# An antibody interface on the SAM domain of *Plasmodium falciparum* pTKL

The site on the SAM domain of the inactive protein tyrosine kinase pTKL posed a mixed chemical problem. Its helices and loops placed basic side chains among aromatic and aliphatic ones, so an antibody Fv had to cover nonpolar surface while accommodating charged and hydrogen-bonding groups.

Target sequence: WSLREVIQWLMLCNVPVKWLISFYKNNITGDKLKYININTIRNELGIIAYGHAIKILQLIKNLQVM

Starting Fv: VH: QVQLQQPGTELVNPGASLKMSCKTSGYTFKWESMHWVKQTPGQGLEWIGAIVPFDSYTSYSQKFKGKATLTTDTSSSTAYMQLSSLTSEDSAVYYCAREDEDGFSYWGQGTSVTVSS VL: QIVLTQSPSSLAVSVGEKVTLSCKSSQSLILKANQKNALAWYQQKSGRSPKLLLHWASTRASGVPDRFTGSGSGTDFTLTISSVKAEDLAVYYCQQDYDLPYTFGGGTKLEIK

Predicted structure:
Amino acid sequence: WSLREVIQWLMLCNVPVKWLISFYKNNITGDKLKYININTIRNELGIIAYGHAIKILQLIKNLQVM
Amino acid sequence: QVQLQQPGTELVNPGASLKMSCKTSGYTFKWESMHWVKQTPGQGLEWIGAIVPFDSYTSYSQKFKGKATLTTDTSSSTAYMQLSSLTSEDSAVYYCAREDEDGFSYWGQGTSVTVSS
Amino acid sequence: QIVLTQSPSSLAVSVGEKVTLSCKSSQSLILKANQKNALAWYQQKSGRSPKLLLHWASTRASGVPDRFTGSGSGTDFTLTISSVKAEDLAVYYCQQDYDLPYTFGGGTKLEIK
């Protein structure tokens, strides 16, 4: 998936804009999604609250099943 | 105006289960995880676990797996913790707290649980 | 899991004195994403719930007086109260949100002479 397709999916999941910006700034394309874990979300995306990071990880996993 | 409301006191028998509430208001009950913390009188604070209301994703401290069960009711904006097989060691004050980017910015007043001997 | 060790366990000071409370972590709390420490300080007055004082080791929460300051990085952290007031009677806890399970220090009880 392109960066635009990843962002559009996350928008449909009602992801807050501040976190969409993190995906955009870090160029998180579909190829990168398979390597994302909790540490990546916190360290590279700056989504630091652990509950928020877990939620984002779940959304990413749901996207990968598609 | 964020508020977390908990019942003040619960007296329960050993071996019973107790389900306590944390009713929220003043924010949208979705992305912020709800956390539960145990305080034993004269001792420190212990993290029990967390729940994300959007999809009921839960995480538990290993010590509290099998003891505590976290649930939510999104229609009433209420989080619940159930404690099973109560003993005197479960006598404590239990807090709910909402996590945001700055930590636990909002706490309930705490539920004081006494397990009679 | 991450152990937080607070010292002293208790102390008594007079109004107007400077107080320094210690919190030491069993591992570094520095997050790579922002280079900030995942450490918070809470104040708990008798019969009340904890109140967030500081987050990111040194950033005051809204409404917290500037006499409360935090310092330190990595494993060693300090809460300083520059001029203690009678209302500062409480137990002070540090807490890490670096990794699950989240953990708290054992607390420092501050008494006013």

Residues were numbered sequentially along each chain. All structures and binding effects described here were computed, and however plausible, they were not measured. Each variant was built on and compared with the reference, the best design up to that point.

## The heavy-chain loops at the Tyr50 helix

The first variant had serine in place of heavy-chain Glu32 and phenylalanine in place of heavy-chain Ser33, and was strongly disfavored by the calculation. The original CDR-H1 residues had only grazed target His52 and Gly51, respectively. A phenyl ring may have been too large so near the helix, but no reliable pose emerged to show this.

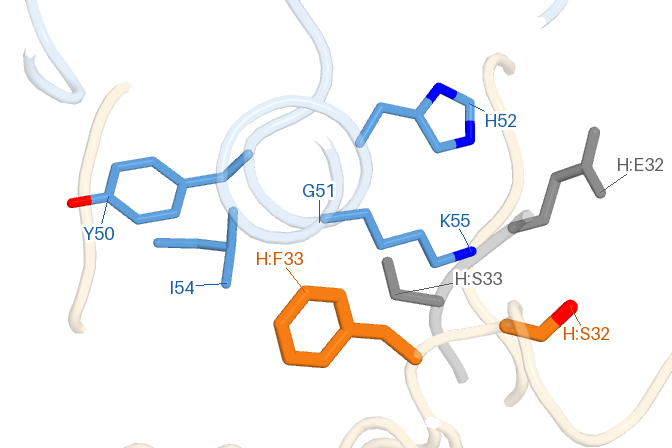
Serine and phenylalanine in place of heavy-chain Glu32 and Ser33 near target Gly51 and His52, with old side chains gray, new ones orange and target residues blue. Throughout, dashed lines are the polar contacts of just the one model drawn; the text goes by what most predictions agree on, which may be fewer bonds.

Leucine in place of heavy-chain Glu32 lowered predicted affinity. The binding geometry was again uncertain, although a nonpolar side chain plausibly made a poorer neighbor for target His52 than a carboxylate.

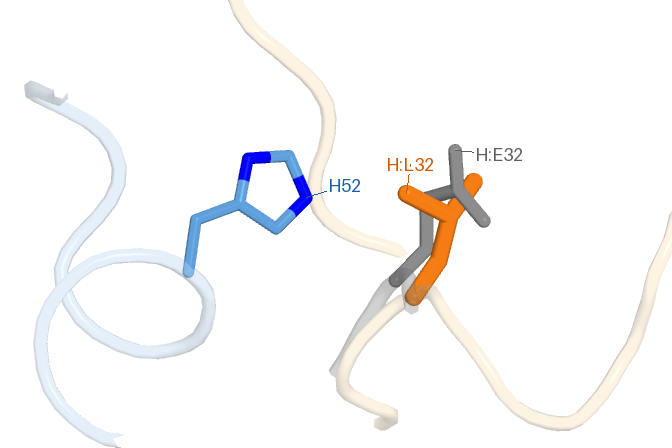
Leucine in place of heavy-chain Glu32 near target His52, laid onto the earlier pose.

Arginine in place of heavy-chain Tyr57, with tyrosine in place of light-chain Leu100, left predicted affinity about the same. The arginine kept the packing on target Ile54 and traded Gln58 for Tyr50, while the new tyrosine added Arg42 to its Tyr50 contact. Heavy-chain Trp31 lost target Val15, Trp19 and Leu59, perhaps offsetting those gains.

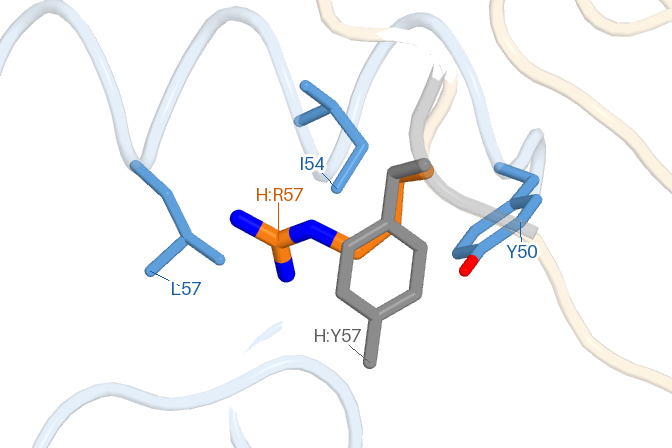
Arginine in place of heavy-chain Tyr57 near target Tyr50 and Ile54, with the old binder laid onto the new pose.

With alanine in place of heavy-chain Glu99 and tyrosine in place of light-chain Trp56, the variant underperformed in silico. The CDR-H3 glutamate had rested on target Ala49 and hydrogen-bonded to the Tyr50 backbone, and the tryptophan had covered Ile48. Alanine could not supply that side-chain bond, a possible cause, though the variant could not be placed with confidence.

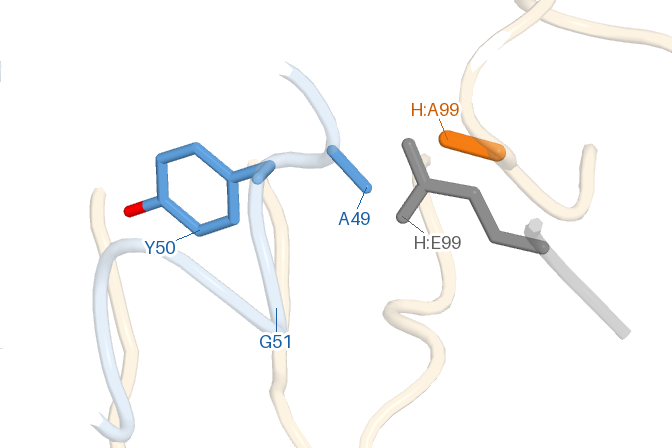
Alanine in place of heavy-chain Glu99 near target Ala49, Tyr50 and Gly51.

Proline in place of heavy-chain Lys30 and histidine in place of heavy-chain Tyr57 were together predicted to stabilize the complex, and this variant became the reference. Position 30 made no lasting contact before or after, though proline might have stiffened CDR-H1. The smaller histidine retained target Ile54 but released Gln58, and neighboring heavy-chain Phe54 came to lie against both. Neither edit could be credited alone.

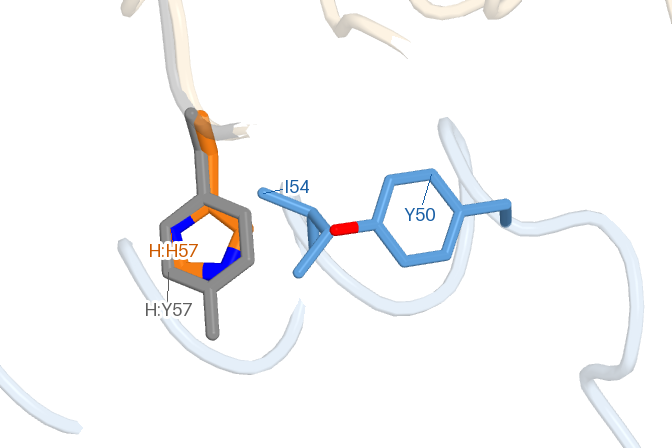
Histidine in place of heavy-chain Tyr57 near target Tyr50 and Ile54, with the old binder laid onto the new pose.

## The light-chain edge and the flanking polar contacts

Tyrosine in place of light-chain Asp97 raised predicted affinity and was carried forward. This CDR-L3 position kept its backbone hydrogen bond to target Arg42, and the ring added packing on Ile48. Light-chain Tyr102 meanwhile exchanged a bond to the Ile48 backbone for contact with Arg42. Covering the isoleucine was apparently worth more than keeping an acid near the arginine.

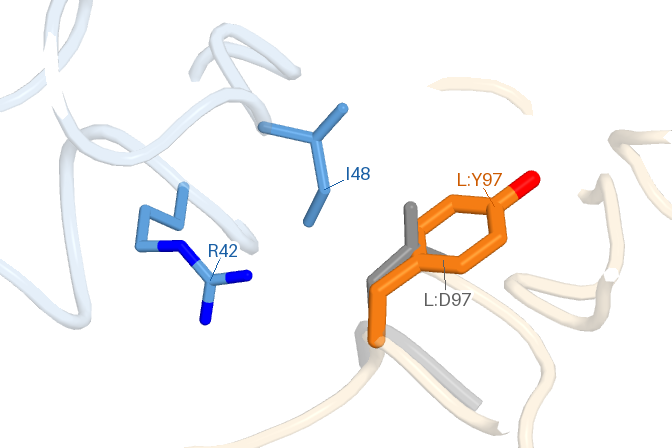
Tyrosine in place of light-chain Asp97 near target Arg42 and Ile48.

Serine in place of heavy-chain Glu101, combined with tyrosine in place of light-chain Leu31, was predicted to destabilize the complex greatly. The tyrosine preserved packing on target Asn43 and Ile48 and added a hydrogen bond to Arg42. The short, neutral serine, however, gave up the salt bridge to target Lys18 and scarcely reached His52. That loss seemed the likelier cause, although heavy-chain Thr58 also lost its bond to target Tyr50.

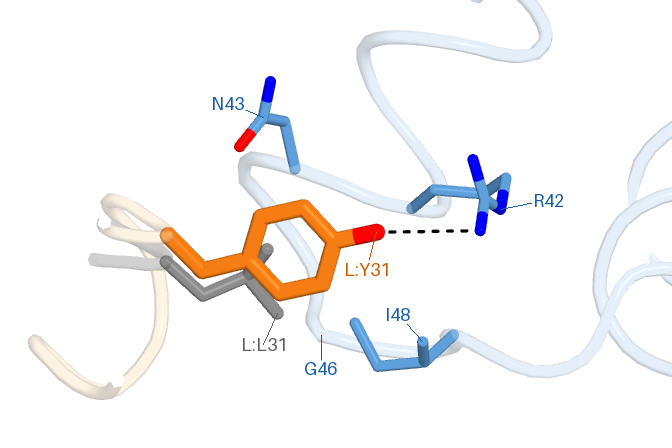
Tyrosine in place of light-chain Leu31 near target Arg42, Asn43 and Ile48.

Tyrosine in place of heavy-chain Asp55 and aspartate in place of heavy-chain Glu101 gave a lower predicted affinity. Asp101 kept the salt bridge to target Lys18 and hydrogen-bonded to His52. Where Asp55 had made only glancing contact, the tyrosine engaged target Lys55 and Gln58, but heavy-chain Phe54 lost its packing on that lysine. The new ring may have displaced a useful contact while removing a charge suited to this basic surface.

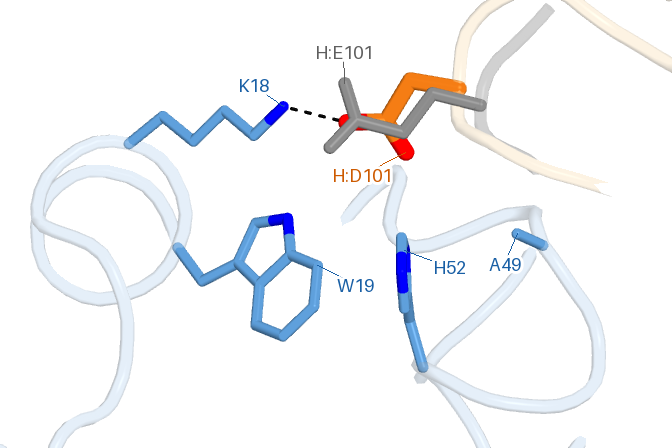
Aspartate in place of heavy-chain Glu101 near target Lys18 and His52.

The calculation disfavored isoleucine in place of heavy-chain Thr58 together with glycine in place of light-chain Leu100. Both positions lost their hold on target Tyr50: the backbone hydrogen bond from position 58 disappeared, and glycine had no side chain to replace the leucine's packing. New contacts from heavy-chain Trp31 and His57 apparently did not compensate.

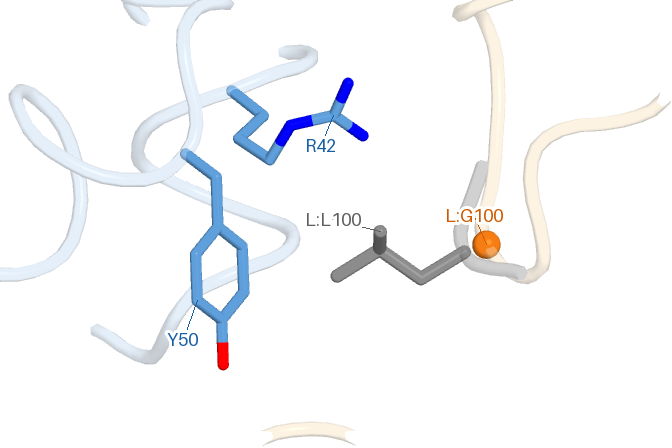
Glycine in place of light-chain Leu100 near target Arg42 and Tyr50.

A variant with aspartate in place of heavy-chain Glu32 and phenylalanine in place of light-chain Tyr98 outperformed the reference in silico and replaced it. The shorter acid turned simple contact with target His52 into a hydrogen bond, perhaps through a better-placed carboxylate. Phe98 kept the backbone bond to target Arg42, which needed no ring hydroxyl, and light-chain Lys32 gained backbone bonds to target Asn43. The contributions of the two edits were not separated.

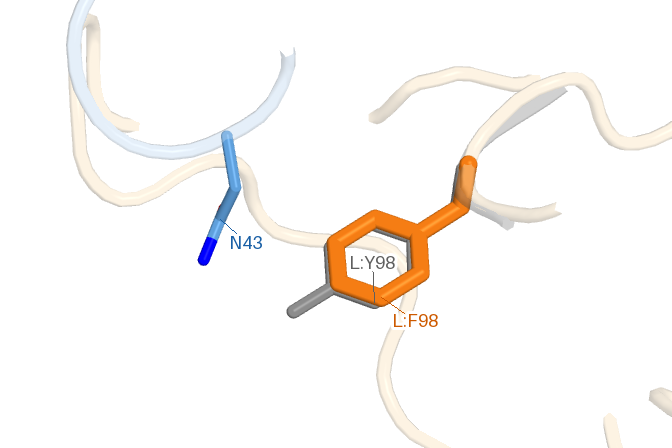
Phenylalanine in place of light-chain Tyr98 near target Asn43.

## CDR-H2 and the surrounding loops

Predicted affinity with phenylalanine in place of heavy-chain Val52 was much lower. Valine had fitted against target Tyr50, Gly51 and Ile54, whereas the ring contacted Gly51 and Lys55. Heavy-chain Phe54 lost target Ile54, and heavy-chain Thr58 lost its bond to Tyr50, suggesting that the extra bulk had pushed CDR-H2 out of position.

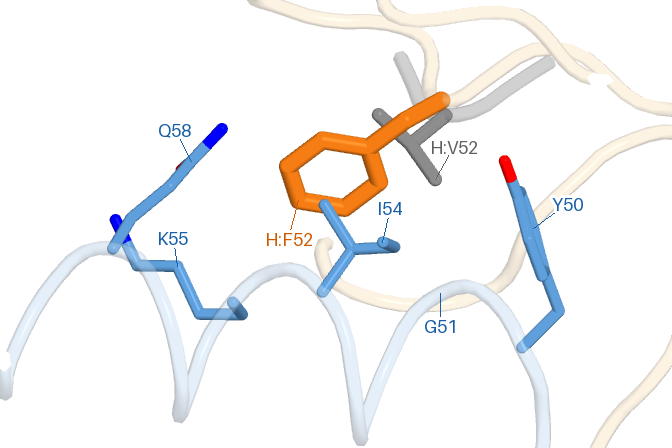
Phenylalanine in place of heavy-chain Val52 near target Tyr50, Gly51, Ile54 and Lys55.

Tyrosine in place of heavy-chain Phe54, paired with aspartate in place of heavy-chain Glu101, made little difference in silico. The aspartate kept the bridge to target Lys18 and bonded to His52, but the tyrosine no longer packed steadily on Ile54, Lys55 or Gln58. The contacts did not explain why that loss cost so little.

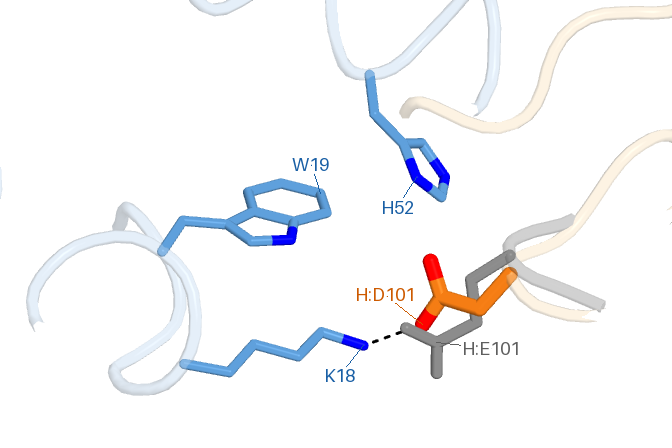
Aspartate in place of heavy-chain Glu101 near target Lys18, Trp19 and His52.

On its own, aspartate in place of heavy-chain Glu101 left predicted affinity essentially unchanged. The bridge to target Lys18 persisted, and the added bond to His52 brought no evident benefit. Charge seemed to matter more here than length, which pointed to heavy-chain Tyr55 as the liability in the earlier pairing.

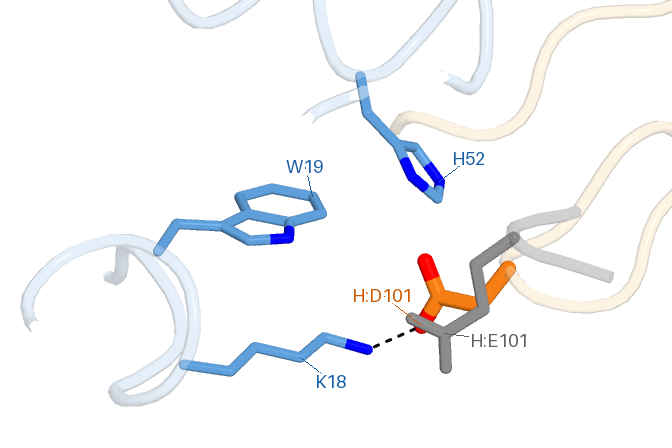
Aspartate alone in place of heavy-chain Glu101 near target Lys18 and His52.

Alanine in place of heavy-chain Val52 and tyrosine in place of heavy-chain Phe54 were jointly neutral in the calculation. Alanine relinquished most of the valine's packing, while the tyrosine lay on target Ile54 and Lys55 and hydrogen-bonded to the backbone of Gly51 and Lys55. The smaller residue may have made room for the hydroxyl, balancing its own loss.

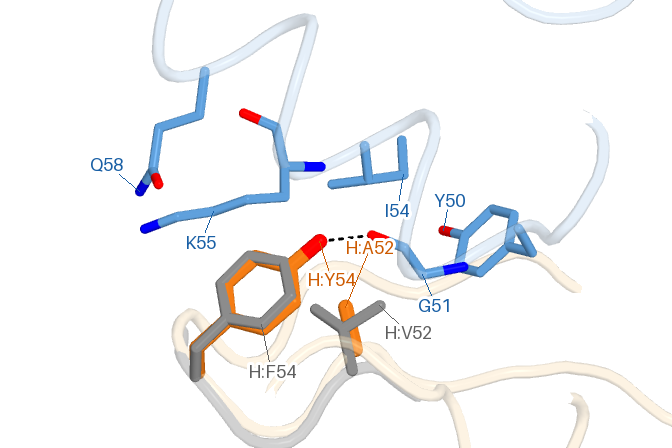
Alanine and tyrosine in place of heavy-chain Val52 and Phe54 near target Gly51, Ile54 and Lys55.

Tyrosine in place of both light-chain Trp56 and light-chain Phe98 performed about as well as the reference in silico. Contact between position 56 and target Ile48 dwindled, and the backbone bond from position 98 to Arg42 remained. This tolerance suggested, without proving, that the heavy-chain edits at 99 and 32 had driven the earlier paired outcomes.

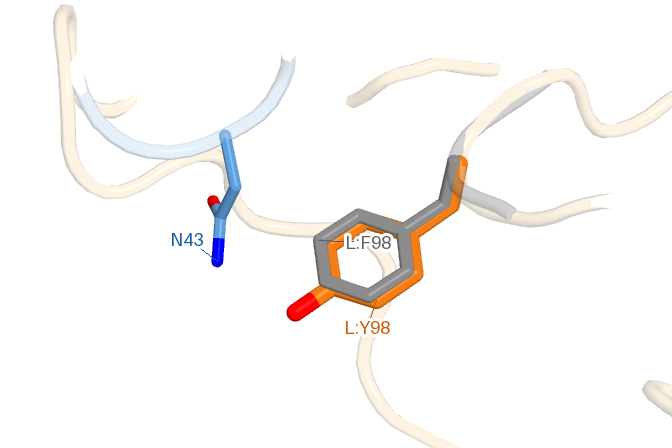
Tyrosine in place of light-chain Phe98 near target Asn43.

Arginine in place of both heavy-chain Ser33 and light-chain Tyr102 was strongly disfavored by the calculation. The serine had hydrogen-bonded to the backbone of target Gly51, and the tyrosine to Arg42. Crowding at the helix and repulsion from Arg42 were both plausible, but no dependable pose was available to distinguish them.

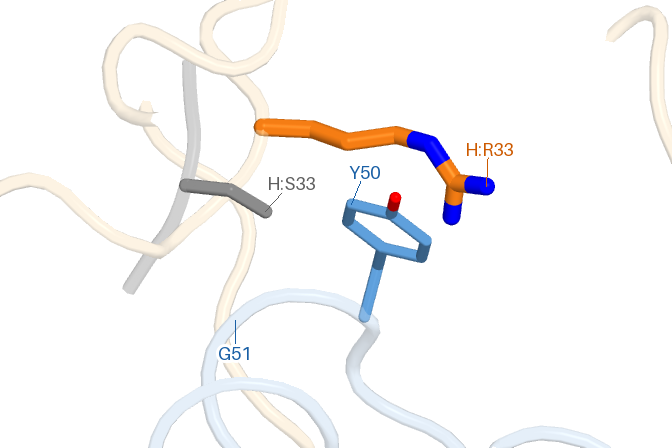
Arginine in place of heavy-chain Ser33 near target Tyr50 and Gly51.

## The whole interface

The best design carried heavy-chain Pro30, Asp32 and His57 with light-chain Tyr97 and Phe98. It far outperformed the starting Fv in silico, although its interface was modelled with only moderate confidence.

Final Fv: VH: QVQLQQPGTELVNPGASLKMSCKTSGYTFPWDSMHWVKQTPGQGLEWIGAIVPFDSHTSYSQKFKGKATLTTDTSSSTAYMQLSSLTSEDSAVYYCAREDEDGFSYWGQGTSVTVSS VL: QIVLTQSPSSLAVSVGEKVTLSCKSSQSLILKANQKNALAWYQQKSGRSPKLLLHWASTRASGVPDRFTGSGSGTDFTLTISSVKAEDLAVYYCQQYFDLPYTFGGGTKLEIK

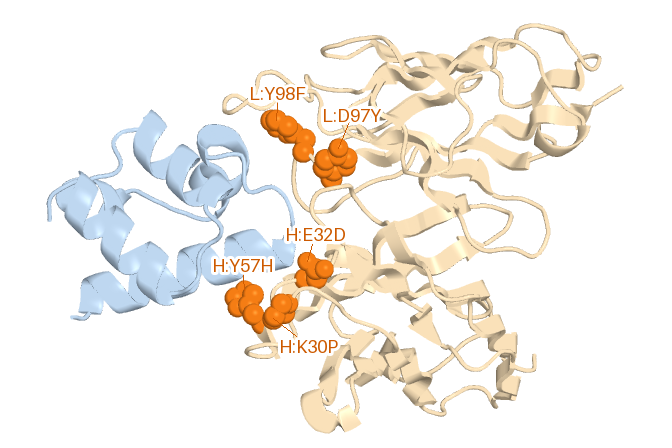
The final complex, with the target pale blue, the binder pale orange and side chains that differ from the start as orange spheres.

The predictions favored small residues at heavy-chain 33 and 52, facing target Gly51, with an aromatic ring at heavy-chain 54 and packing from light-chain Leu100 on target Tyr50. They favored acids at heavy-chain 32, 99 and 101: aspartate for target His52, glutamate for the Tyr50 backbone, and either for Lys18. Heavy-chain Trp31 covered the patch around target Trp19 in the final model, but was never varied. On the light chain, tyrosine at 97 was preferred over target Ile48, alongside backbone bonds to Arg42 and Asn43.

The calculations argued against bulk at heavy-chain 52 and, less directly because the edits came in pairs, against large residues at heavy-chain 33 or 55, loss of those acids, weakened contact with target Tyr50, and positive charge beside target Arg42.